# A helical minibinder against a TfoX N-terminal domain

The target was a TfoX N-terminal domain-containing protein from Pseudolysinimonas, possibly a single domain of the full protein.

Target sequence: MTDAMSEFDKVVETLGPEVERRKMMGSPILMRDGKMVACLNGDLLAVKLGRNRPEHAEALKVPGAATWSPQPSRRGFTDWVGMPLAASGVWLDWVRTAIDLADEAALTAASKPAKPRTGKPGGGGGGGGI

The site spanned several strands and adjoining loops. It included a methionine patch (M24, M25, M31, M36), the nonpolar I29, W68, P70 and W80, and charged residues such as E20, R22, K35, R51, R74 and D79. The 81-residue binder faced it with helices 1, 2 and 4.

Starting binder: SEEKIIFRIFEILYDKLLEEKEEKGLNDKELEKQADKLFDEFFKKAKNNEDEYGEYYEVMKKMKKSKDYNIFKEFLIMYVQ

All structures and outcomes here were computed, and no affinity was measured. Each variant was made from the baseline, the best design at that point, and compared with it. Mutations always refer to the binder.

## Helix 1 and the rim of the site

The first variant combined L13K and E22D in helix 1. Binder L13 had no steady target contact, while E22 formed a salt bridge with target R74. Predicted binding was far weaker than the baseline's, and no reliable pose emerged. The shorter aspartate may have fallen short of the arginine, or lysine may have disturbed the binder's own packing.

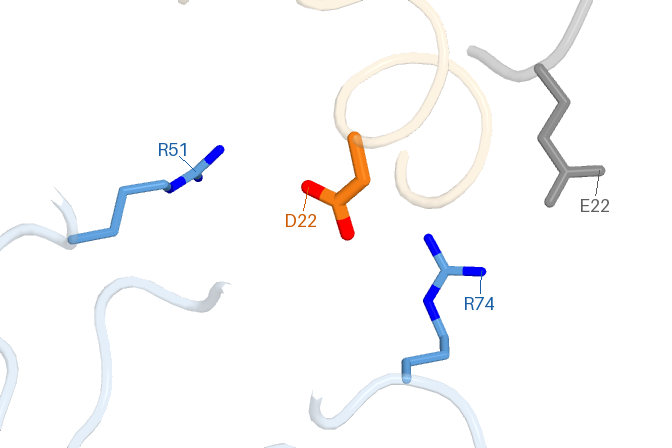
E22D laid onto the baseline pose near target R51 and R74, with the old side chain gray, the new one orange and target residues blue. Dashes in these pictures mark polar contacts in a single prediction; only those that persist from model to model count as bonds in the text.

Y79F removed the hydroxyl from a helix 4 tyrosine that rested against target P70 and Q71. Modelled binding worsened sharply, and the binder could not be placed with confidence. Phenylalanine keeps the ring, so the hydroxyl seemed to matter, although the starting contacts did not show why.

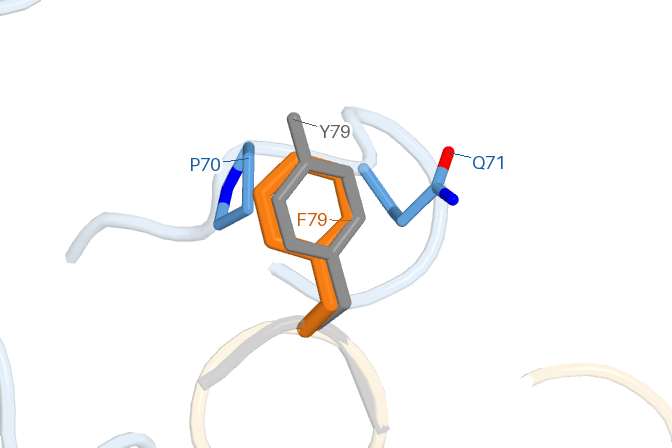
Y79F laid onto the baseline pose beside target P70 and Q71.

F7W and D28W came together. Binder F7 lay against target M25, and D28, in helix 2, formed a salt bridge with target R51 while sitting near the like-charged target D79. Predicted affinity turned out far lower, with no dependable pose. Either the added bulk or the missing charge could have been responsible.

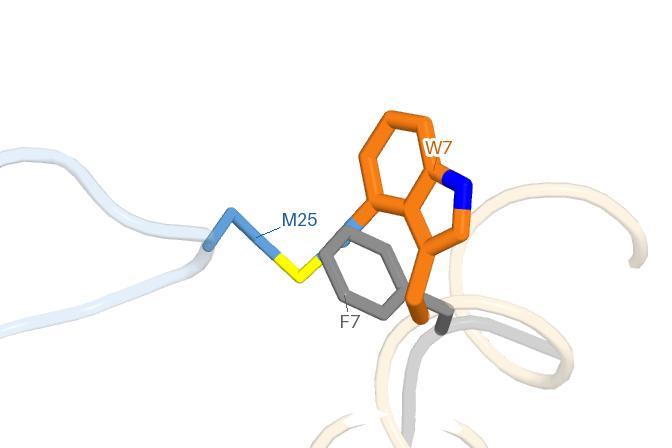
F7W beside target M25.

E22I and K67Q replaced two salt-bridging residues, paired with target R74 and E20 respectively. The prediction was a steep decline from the baseline, and the docking became uncertain. Neutral side chains cannot form ion pairs, a plausible cause, though the two losses could not be separated.

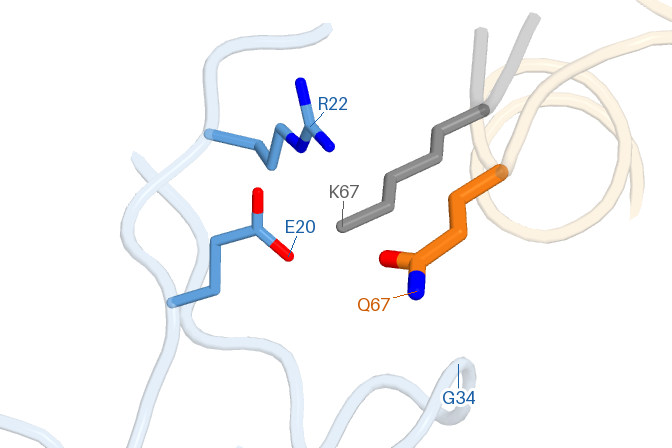
K67Q with target E20, R22 and G34.

D28L changed only the aspartate near target R51 and D79. The binder was now expected to bind far less readily, and it found no convincing pose. Leucine removed both an attraction and a repulsion, which suggested that pairing with the arginine was worth more than relief from the nearby acid.

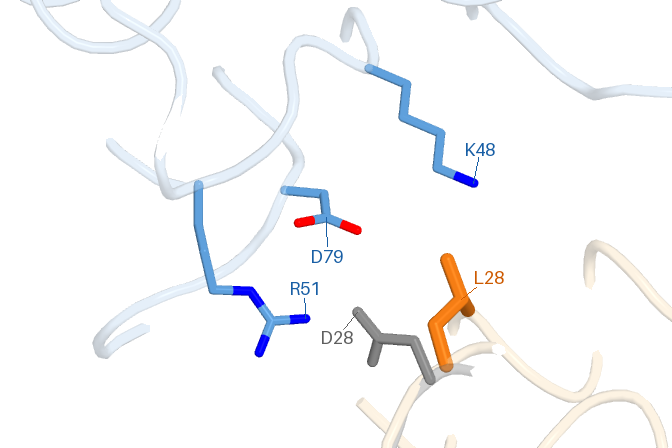
D28L laid onto the baseline pose near target K48, R51 and D79.

F7K and L18V altered the helix 1 phenylalanine on target M25 and a leucine that only grazed target R74. This variant's predicted binding was stronger, and it became the baseline. Binder K7 still lay against the methionine, while V18 now packed on the arginine. Lysine's hydrocarbon stem can cover a nonpolar neighbour while its charge stays in water, but either mutation could have supplied the gain.

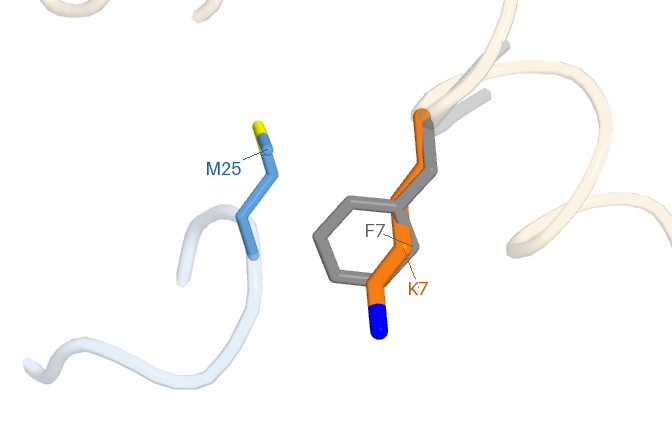
F7K beside target M25.

E19K reversed the charge of a helix 1 residue with no persistent target contact. Modelled binding held, and the baseline was kept. The lysine also stayed clear of the target. Binder V18 lost its packing on target R74, suggesting that this contact counted for little.

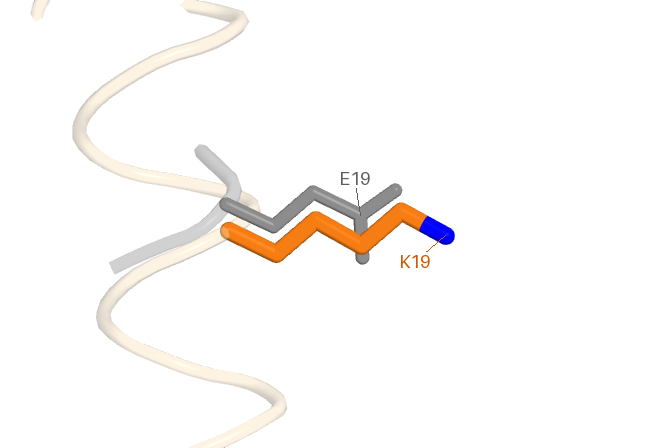
E19K, with no target residue close enough to be drawn.

## Helix 4 and the methionine patch

F75W enlarged a central helix 4 residue that packed against target M24, M25, S27, I29 and M36. Computed affinity came out far lower, and no trustworthy pose was found. A position so closely surrounded probably had no room for tryptophan's second ring.

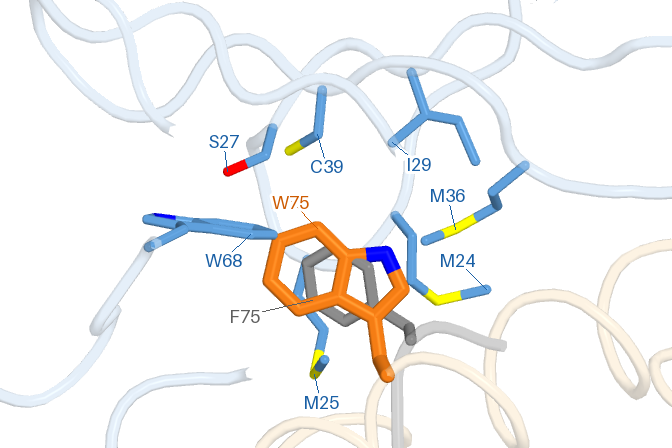
F75W among target M24, M25, S27, I29 and M36.

V18Y and F75M changed the valine on target R74 and that same central phenylalanine. The prediction showed a decline from the baseline. Binder Y18 packed on the arginine and hydrogen-bonded to it, but binder E22 lost its salt bridge there. Binder M75 touched target M24, M25 and M36, while binder M78 lost contact with M36. With both regions rearranged, neither mutation could be singled out.

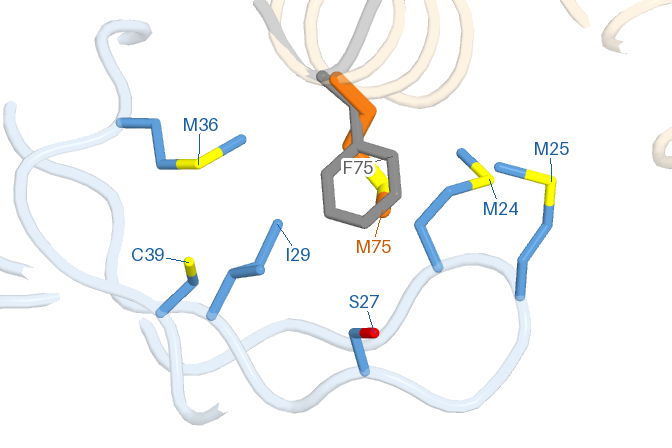
F75M among target M24, M25, S27, I29 and M36.

E74Q neutralized a helix 4 glutamate that, in this baseline, packed on target K35 and M36, hydrogen-bonded to the M36 backbone and formed a salt bridge with target K48. The binder was now predicted to bind more readily, and the mutation was carried forward. Glutamine gave up the salt bridge, kept the other contacts and added a hydrogen bond to the target G34 backbone. Its amide can donate to backbone carbonyls, as a carboxylate cannot, and probably cost less to bury. Binder V18 again slipped off target R74.

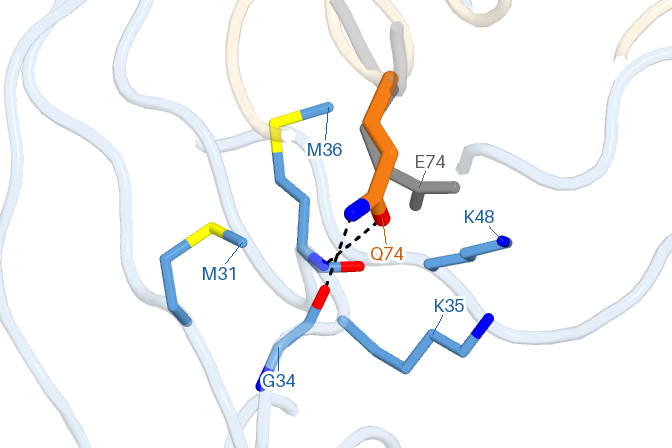
E74Q with target G34, K35, M36 and K48.

I6V trimmed a helix 1 side chain that only brushed target M24 and M25. Predicted binding was on par with the baseline, which stayed in place. Valine brushed the same residues, so the missing carbon had apparently contributed little.

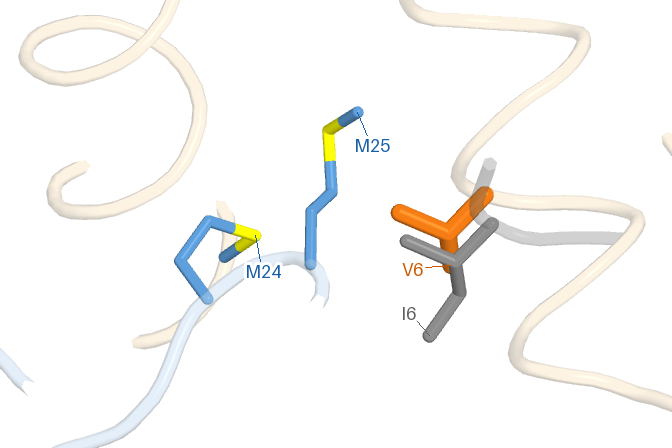
I6V near target M24 and M25.

F75M was then made alone, replacing the ring that lay on target M24, M25, S27, I29 and M36. Modelled binding improved greatly, giving a new baseline. Methionine packed on target M24, M25 and I29. Elsewhere, binder E3 and I6 gained packing on target M25, and binder D68 on target M24. A slimmer, flexible side chain probably let both helices settle closer to the patch. The earlier decline with this mutation may therefore have come from V18Y, or from the glutamate then at binder position 74.

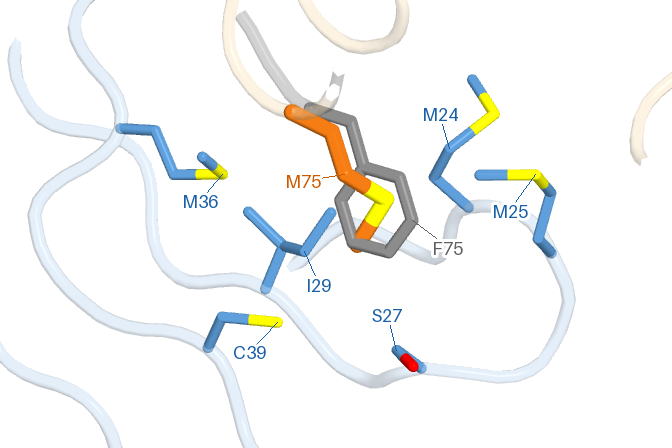
F75M with target M24, M25, S27, I29 and M36.

D68Y replaced a helix 4 aspartate that formed a salt bridge with target R22 and packed on target M24. Predicted affinity turned out far lower. Tyrosine lost the salt bridge and scarcely reached the methionine, while binder Y79 shifted from target W68 toward Q71. The position seemed to need a compact acid to pair with the arginine.

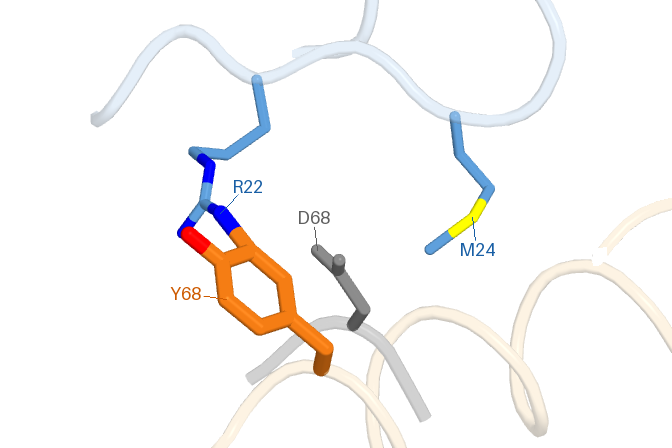
D68Y beside target R22 and M24.

Q74W and M75Y put large rings side by side. Binder Q74 had hydrogen-bonded to the target backbone at G34 and M36, and binder M75 had lain on target M24, M25 and I29. The computed result was a severe decline, with no credible pose. Crowding and lost hydrogen bonds were both plausible, though their shares were unknown.

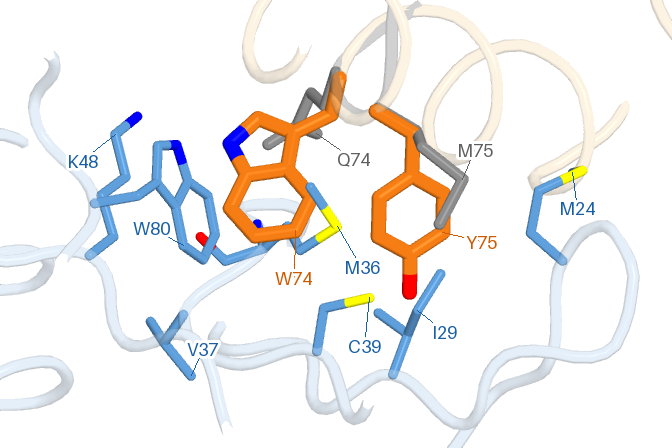
Q74W and M75Y laid onto the baseline pose near target M24, I29, M36 and K48.

## The binder's C-terminal end and the contacts around target M25

D28M and Y79L were combined. Binder D28 paired with target R51. Binder Y79 by now packed on target W68 and P70, hydrogen-bonded to target N41 and made a backbone hydrogen bond to target R74. The variant was expected to bind far less readily, and its placement was unreliable. Each mutation removed a polar group whose loss had already proved costly, so either might have sufficed.

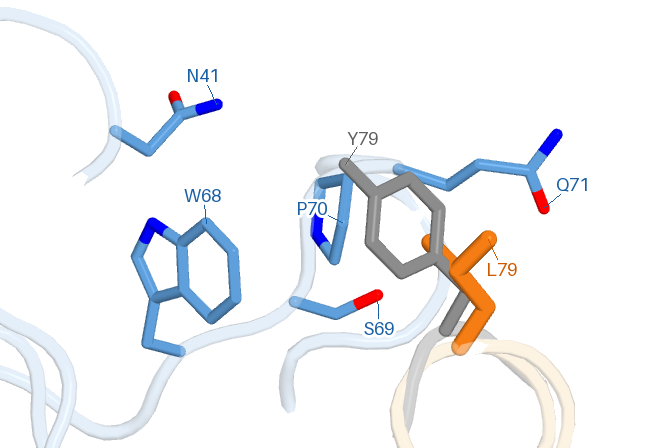
Y79L with target N41, W68, P70 and Q71.

E3I and Y14P changed two helix 1 residues, the first resting on target M25 and the second skimming target P70, Q71 and R74. Predicted binding was far weaker than the baseline's. Neither new residue held a target contact, the pose shifted, and binder D28 lost its salt bridge with target R51. Proline lacks the backbone NH that a helix needs and was the likelier cause, although it was not tested alone.

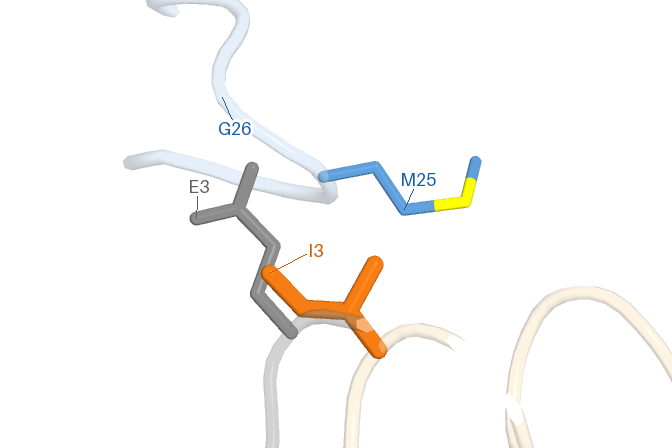
E3I near target M25 and G26.

K7Y replaced the lysine lying on target M25. Modelled binding worsened. Tyrosine still packed there, but binder E3 no longer did. A rigid ring may have fitted this edge less well than a flexible chain, consistent with the earlier gain when phenylalanine was replaced alongside L18V.

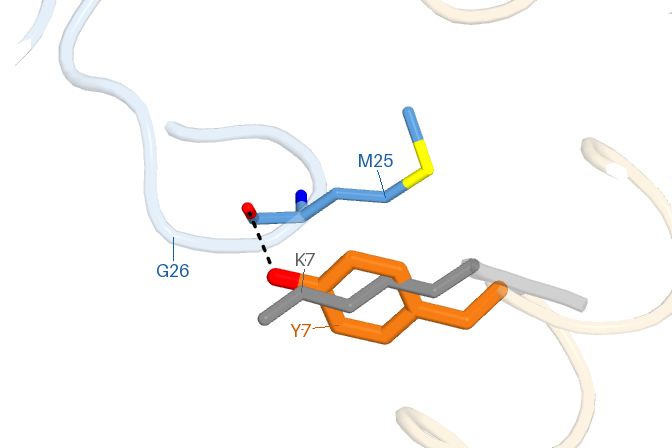
K7Y beside target M25 and G26.

M78V shortened a helix 4 residue that reached target M36, C39, W68 and W80. Computed affinity came out far lower. Valine touched only target P70 and W80, while binder Y79 lost target W68 and binder Q81 lost its packing on target R51 and T78. The short, branched side chain probably left the hollow unfilled and unsettled the end of the helix.

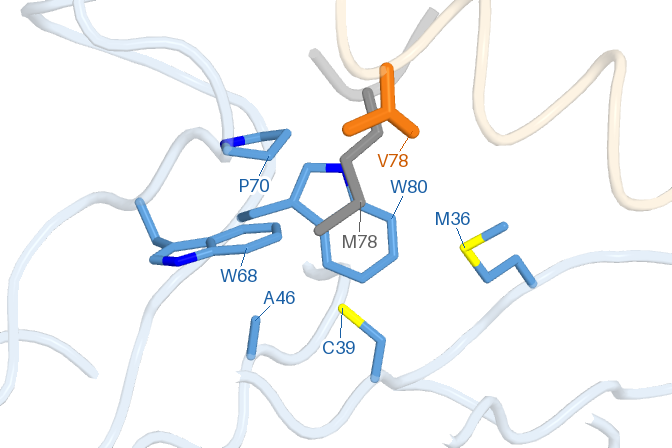
M78V among target M36, C39, W68, P70 and W80.

K7R and Y79L changed the lysine on target M25 and the tyrosine contacting target N41, W68, P70 and R74. The prediction was a large decline from the baseline. Arginine kept the packing and added a hydrogen bond to the M25 backbone. Leucine still touched W68 and P70 but lost both hydrogen bonds. Together with Y79F, this pointed to the missing tyrosine, without clearing K7R.

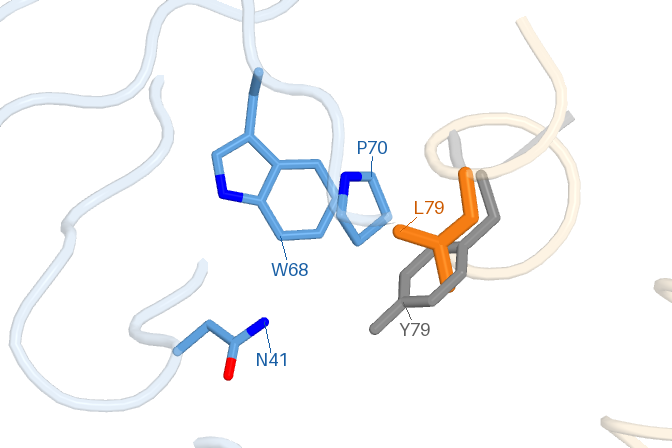
Y79L with target N41, W68 and P70.

## The interface as a whole

The best design carried F7K, L18V, E74Q and F75M. Its predicted binding was far better than the starting binder's, and its interface was modelled with confidence.

Final binder: SEEKIIKRIFEILYDKLVEEKEEKGLNDKELEKQADKLFDEFFKKAKNNEDEYGEYYEVMKKMKKSKDYNIFKQMLIMYVQ

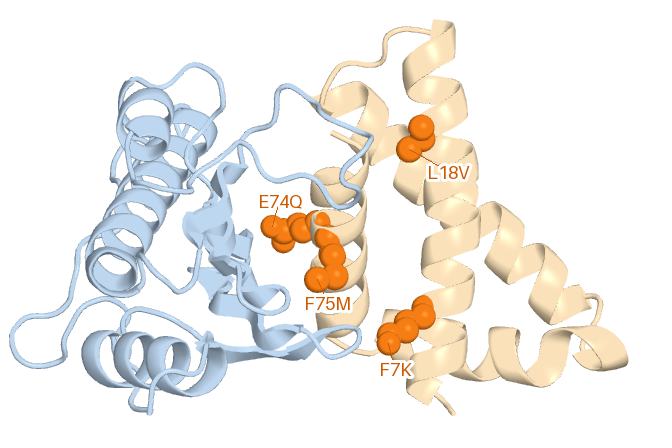
The final complex, with the target pale blue, the binder pale orange and the side chains that differ from the start shown as orange spheres.

The predictions favored a binder that laid helix 4 across the methionine patch, with I71 on target R22, M24 and M31, and with helix 1 residues 3, 6, 7 and 10 around target M25. Flexible side chains suited this surface: methionine at binder position 75, a long methionine at 78 reaching toward target C39 and W80, and lysine over tyrosine at 7.

Around that core, the models favored specific polar partners. Binder position 74 did best with a neutral amide facing the target backbone at G34 and M36, and position 79 with tyrosine, whose hydroxyl could reach target N41. Binder D28 and D68 were best left paired with target R51 and R22. The pairing of binder K67 with target E20 also looked worth keeping, though it was never tested alone.

The predictions argued against enlarging binder position 75, shortening 78, removing the hydroxyl at 79, trading either paired aspartate for a hydrophobic residue and, less certainly, placing proline within helix 1.